Mutating a minibinder against a thioredoxin domain-containing protein

The starting design was a 63-residue minibinder that laid one helix and several strands against a thioredoxin domain-containing protein from unclassified Candidatus Tectomicrobia. Every structure and effect described here was computed, and none was measured.

Target sequence: MTVWTFQKTAVFGAALLACLLGLKPPAGAAEPRFHVLQTVPPGTPPLADFTFPDLGGKPRRLSEWRGKVVLLAFFATWCPLCNEEMPRLSKLQKRYEARGFSVLAVSIDRVGAGPVGWWARERGLAYPILQDSSFSSRATHGVRFVPTLYLLGREMRPAARAVGSVDWEGKEASGLIERLLAPALAARREGGP

Starting binder sequence: MYEYNQNPENYDRQKEFYEIMADKVEKISDDDYIFYFDLGDEGTAKIILRPGKPIHIEFEPKQ

Structure prediction before any mutation:
């Protein structure tokens, strides 16, 4: 099911109708935003592991988060969409972290940890941040747009991939997170009659 | 925000990144660009980059 199709259609429909009626958009109306949120086929292998330093220079591996549901977010400090979206992920972290959820952010900036750290502190980001200064994730994880996010199950298997602005608190996205957090999801499915 | 794109460093970094990553680049005028990203079966995303103006993003479904 593609949430972007319904949202995009509603946004385009409103803008198109206003144009057809000769109406101007309201003053201060935001431009339409887009997102692509795609569910990933069951059985897709775990994402390729990586090792990137955190903001203190400590090398960290994606596999260290095994056992948690992870929202892996690739971003850049120069990215206007990321400026708006990354603080929203702090709220998501607080909502779910006690149930085994973590945001894991990876900066593709070429700058050192200082500027990325300042950028993150100004925005109140409350989750781990790693640095891919060589942007190796372009090739290894298909990152061609920021923000790009992967929703990973507890075994690092992707359940969804997102590009652009996604309402992670919306019905479809939060439903995916809740399903992955369910403690007996796989056991219930296998244990059914 | 408008101030984010009025910073020349943020504009330059976006332009540099999109010129490398986009599947197609159109120059509209001296400093105005459209960058196209092929999202596979879902369609194409467009990023319209203009100095000092908010970023504009459109999605065009595949026909």

The binder's helix covered the target's Trp78, Ile108 and Phe135, largely through Phe17 and Met21, while its strands lay against target Phe34, Pro80 and Phe145. Binder Glu16 and Asp23 formed salt bridges with target Arg110 and Arg144, respectively. Each trial was compared with the parent sequence, the best design up to that point.

Trial 1 introduced F17M+E42R+E58A, and predicted affinity decreased sharply. The variant could not be placed reliably on the target. Binder Phe17 had rested among target Trp78, Ile108, Phe135, Arg144 and Phe145, where methionine may fit less well, but the other two mutations could also have contributed.

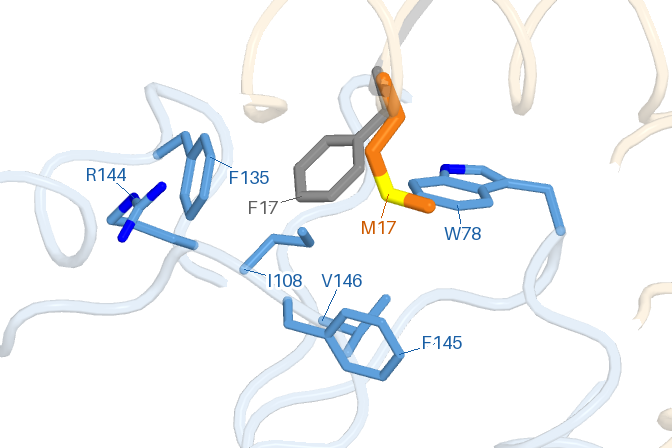
F17M on the parent's pose near target Trp78, Ile108 and Phe135, with the old side chain gray, the new one orange and target residues blue. The close-ups each come from a single predicted structure, whose polar contacts are dashed; the discussion ignores those that don't recur across predictions.

In trial 2, E16R+F37S+D38E weakened the modelled interaction, leaving no dependable pose. E16R put a positive charge where the binder had paired with target Arg110, and F37S removed a ring that lay against target Phe145. Either could have been costly.

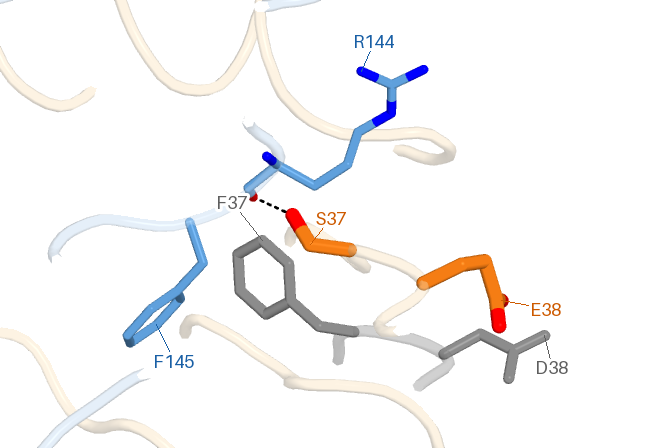
F37S and D38E beside target Arg144 and Phe145.

The combination in trial 3, R13H+D23E+F59L, was computed to be unfavorable. Originally, binder Arg13 had touched target Trp78, Asp23 had paired with target Arg144, and Phe59 had met target Trp4, Lys8 and Phe34. With the new pose uncertain, their roles could not be separated.

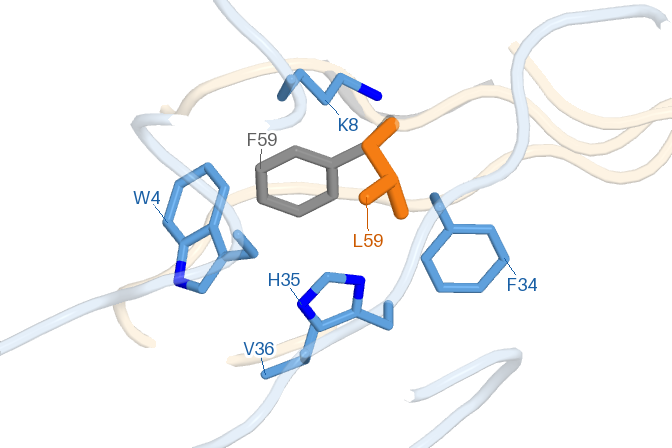
F59L on the parent's pose, with target Trp4, Lys8 and Phe34.

Predicted affinity decreased with F37Q+D38E+I47V in trial 4, and no clear binding mode emerged. Binder Phe37 and Ile47 had both contacted target Phe145, so making one polar and the other smaller may have left that ring poorly covered.

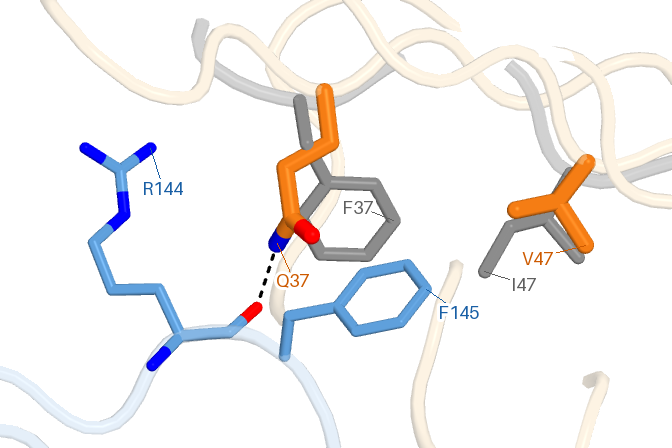
F37Q and I47V near target Arg144 and Phe145.

Trial 5 tested M21E+E42I+I55P, and the modelled interaction got much weaker, with no settled pose. Binder Met21 had lain against target Phe135, and Ile55 against target Pro80. Charge at the first site or a strand-disrupting proline at the second could explain the result.

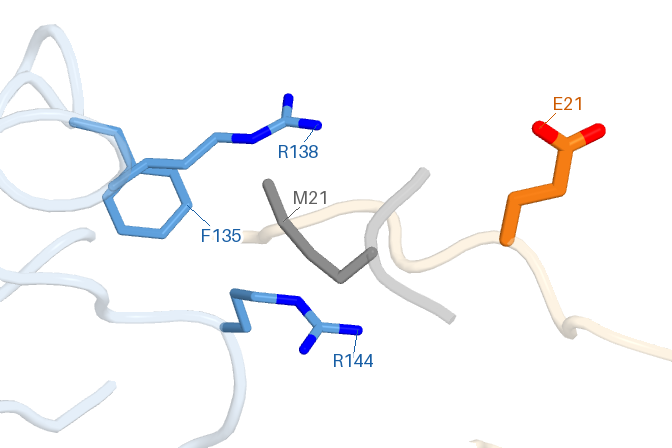
M21E on the parent's pose, among target Phe135, Arg138 and Arg144.

Trial 6 made F59L alone, and predicted affinity increased greatly. Binder Leu59 kept target Phe34 but exchanged Trp4 and Lys8 for Val36 and Phe145, suggesting that a compact, branched side chain suited this hydrophobic patch. The pose shifted: binder Tyr2 reached target Pro32, and binder Tyr4 left target Thr77, Trp78 and Asn83 for Leu81 and Glu84. The loss in trial 3 therefore probably involved the accompanying mutations. This variant became the parent sequence.

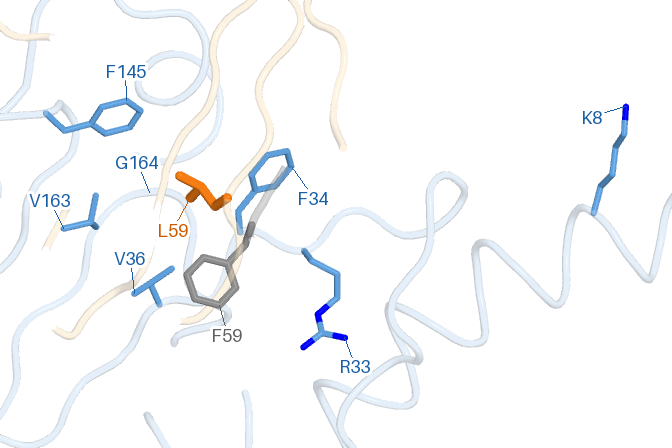
F59L with target Phe34, Val36 and Phe145.

On its own in trial 7, M21E was computed to be strongly unfavorable. Binder Met21 had nestled against target Phe135 and Arg144, whereas the variant had no trustworthy pose. Despite the nearby arginines, the site seemed to need nonpolar bulk more than a negative charge.

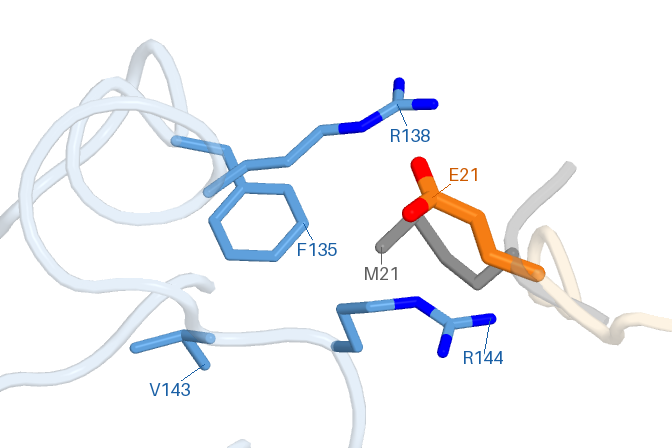
M21E on the parent's pose, beside target Phe135 and Arg144.

With D23S in trial 8, the modelled interaction got far weaker. Binder Ser23 made no stable contact in place of the salt bridge to target Arg144. As the pose moved, binder Asp38 lost its backbone hydrogen bond to that arginine, and binder Glu42 lost target Arg161 and Val163. The charge pair apparently helped anchor the neighboring strands.

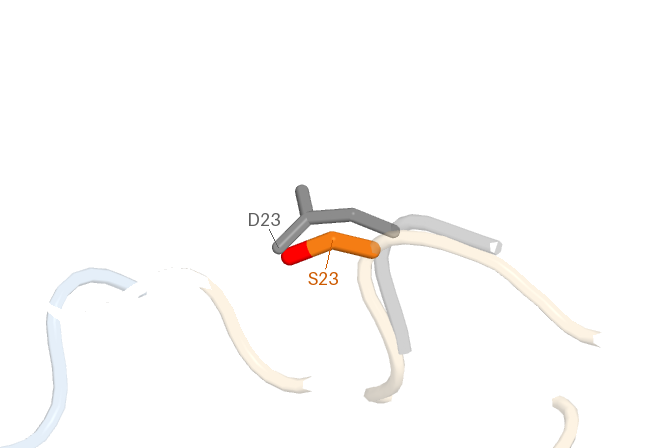
D23S, with the parent laid onto the new pose and no target residue close enough to draw.

F17K, in trial 9, caused a large decrease in predicted affinity and left the binder's placement uncertain. Binder Phe17 had sat among target Trp78, Ile108 and Phe135. Lysine probably served poorly there, because burying a charge means giving up its surrounding water.

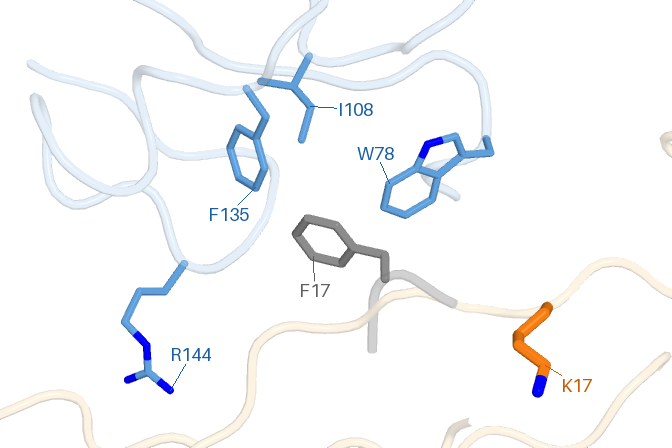
F17K on the parent's pose, among target Trp78, Ile108 and Phe135.

Trial 10 introduced I20E, which was computed to be unfavorable. Binder Ile20 had leaned on target Arg138, and glutamate formed salt bridges with both Arg110 and Arg138. However, binder Tyr2 lost target Pro32, and binder Tyr4 slid from target Leu81 and Glu84 back toward Thr77 and Trp78. The new charge pairs seemingly did not repay that shift.

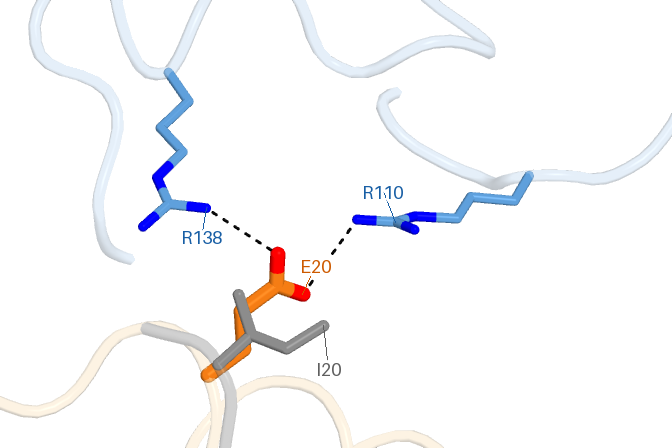
I20E with target Arg110 and Arg138.

The modelled interaction got weaker with E42R in trial 11. Binder Glu42 had paired with target Arg161 and touched Val36, Gln38 and Val163, but arginine retained only Val36. Repulsion from target Arg161 was a plausible cause.

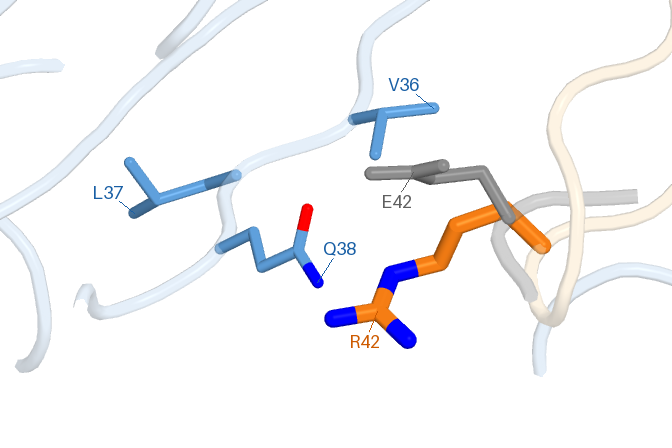
E42R near target Val36 and Gln38, with the parent laid onto the new pose.

In trial 12, Q14F lowered predicted affinity substantially. Phenylalanine lay against target Trp78 and Pro80 but could not reproduce binder Gln14's hydrogen bond to the Trp78 backbone. Binder Tyr2 and Tyr4 also lost the contacts gained in trial 6. A polar side chain may have helped position the helix here.

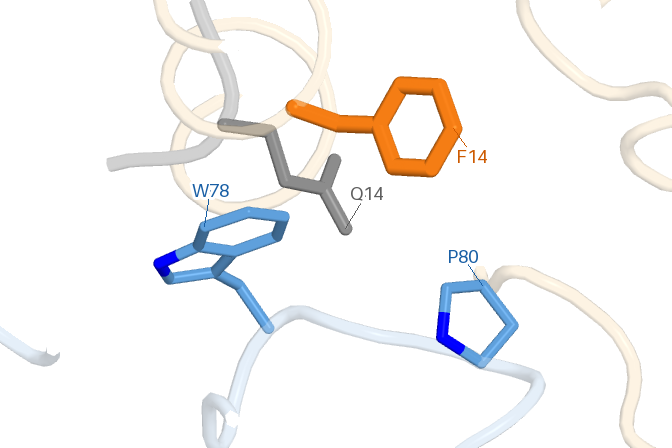
Q14F beside target Trp78 and Pro80.

Trial 13 combined Y2S+D41T+L59G, and the modelled interaction weakened. Binder Ser2 let go of target Pro32 and Phe34, while Thr41 still hydrogen-bonded to target Gln38. Binder Gly59 only grazed target Phe34, losing Val36 and Phe145. Reduced hydrophobic contact was a likely cause, though no mutation was isolated.

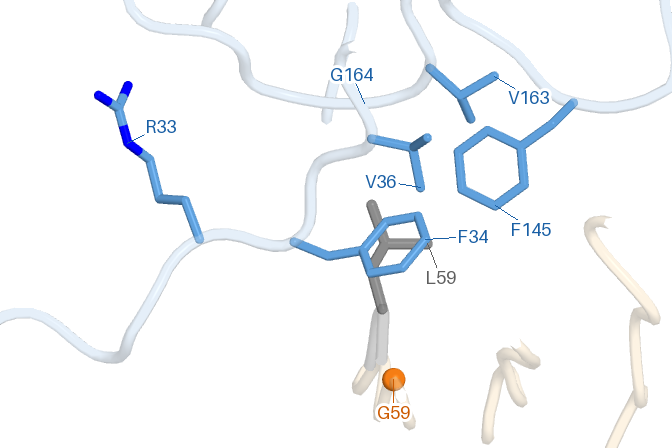
L59G near target Phe34, Val36 and Phe145.

Q14A+I20K+L59Y, in trial 14, was computed to be very unfavorable. Binder Ala14 lacked the hydrogen bond to target Trp78, Lys20 scarcely met the like-charged target Arg138, and Tyr59 missed target Phe145. The last change echoed the original Phe59, although any of these could have mattered.

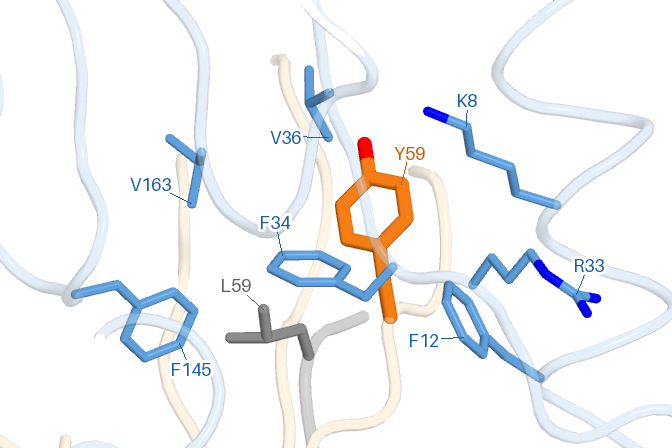
L59Y with target Phe34, Val36 and Phe145.

Predicted affinity fell steeply with N10F+R13F+K53E in trial 15. Both new rings touched target Trp78, as the old side chains had, and binder Phe13 added target Val111. Binder position 53 stayed out of contact. These local changes did not explain the loss, but binder Tyr2 and Tyr4 again gave up target Pro32, Leu81 and Glu84.

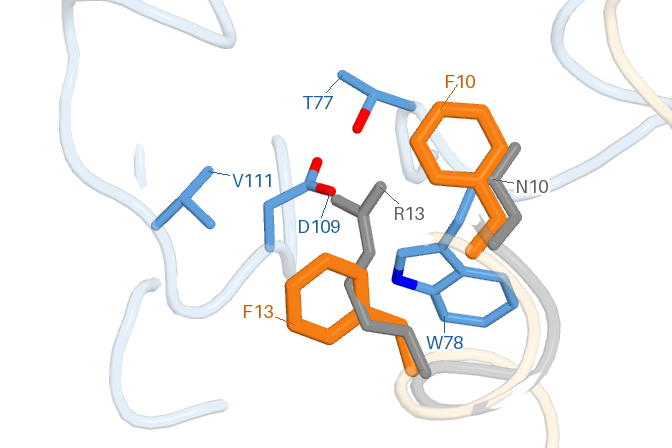
R13F and N10F near target Trp78 and Val111.

Trial 16 tested Y2L, and the modelled interaction got weaker. Binder Tyr2 had rested on target Pro32 and Phe34, while leucine held neither, perhaps lacking the ring's reach and flat face. Binder Tyr4 shifted back toward target Thr77, and binder Gln14 lost its hydrogen bond.

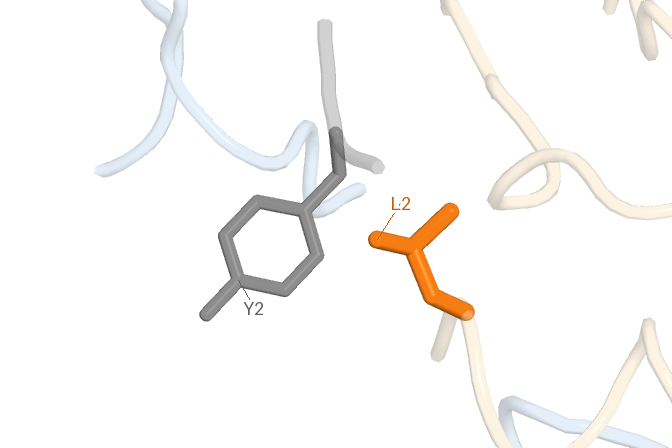
Y2L, with the parent laid onto the new pose and no target residue close enough to draw.

For Y4L+F17W+Y18V in trial 17, predicted affinity decreased markedly, and no reliable pose was found. Binder Tyr4 had covered target Pro80, Leu81 and Glu84, while binder Phe17 and Tyr18 had both met target Trp78. Shrinking the tyrosines and enlarging the phenylalanine may have spoiled the fit.

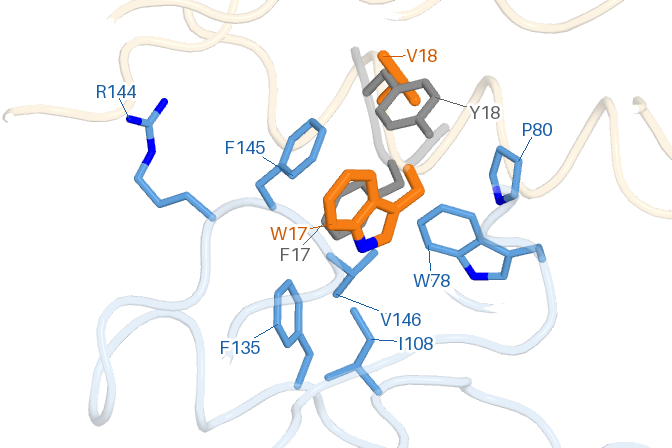
F17W and Y18V on the parent's pose, near target Trp78, Ile108 and Phe135.

Trial 18 introduced F37W+E42I+E60F, and the modelled interaction got stronger. Binder Trp37 kept target Phe145 and added a hydrogen bond to the Arg144 backbone, something a phenylalanine ring cannot supply. Binder Ile42 gave up the salt bridge but lay against target Gln38, Arg161 and Val163. Binder Phe60 reached target Pro32, where glutamate had made no lasting contact. The credit could not be divided, and all three mutations were kept.

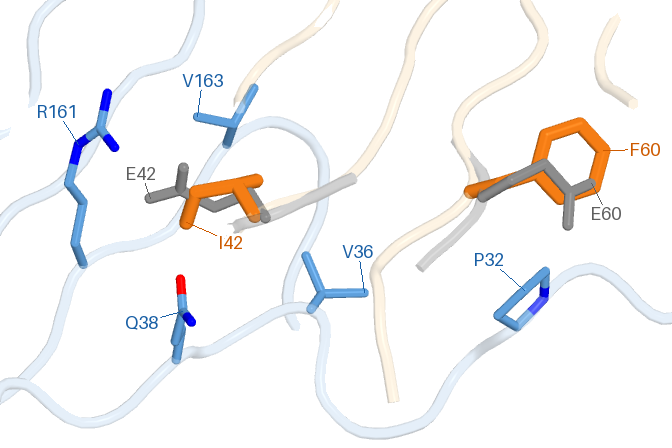
E42I and E60F with target Pro32, Gln38, Arg161 and Val163.

The best design overall carried F37W+E42I+F59L+E60F. Its interface was confidently modelled, and its predicted affinity was far higher than that of the starting design.

Final binder sequence: MYEYNQNPENYDRQKEFYEIMADKVEKISDDDYIFYWDLGDIGTAKIILRPGKPIHIELFPKQ

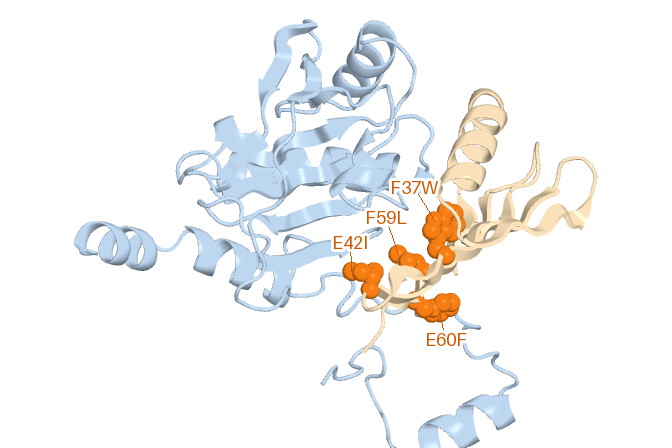
The final complex, with the target pale blue, the binder pale orange and the side chains that differ from the start shown as orange spheres.

Against this target, the predictions favored a hydrophobic center, with binder Phe17 and Met21 covering the patch around target Trp78, Ile108 and Phe135. They also favored polar anchors, namely binder Gln14 at the target's Trp78 backbone and binder Asp23 at target Arg144. Binder Tyr4 lay against target Pro80, Leu81 and Glu84 in both improved designs. Leucine was preferred to phenylalanine at binder position 59, and tyrosine to leucine at position 2, although neither residue was among the final contacts. Binder Trp37, Ile42 and Phe60 were supported only as a set.

The predictions argued against lysine at binder position 17, glutamate at 20 or 21, arginine at 42, phenylalanine at 14 and removal of the charge at 23. An added salt bridge or aromatic contact was not enough when the rest of the binder shifted away from its favored pose.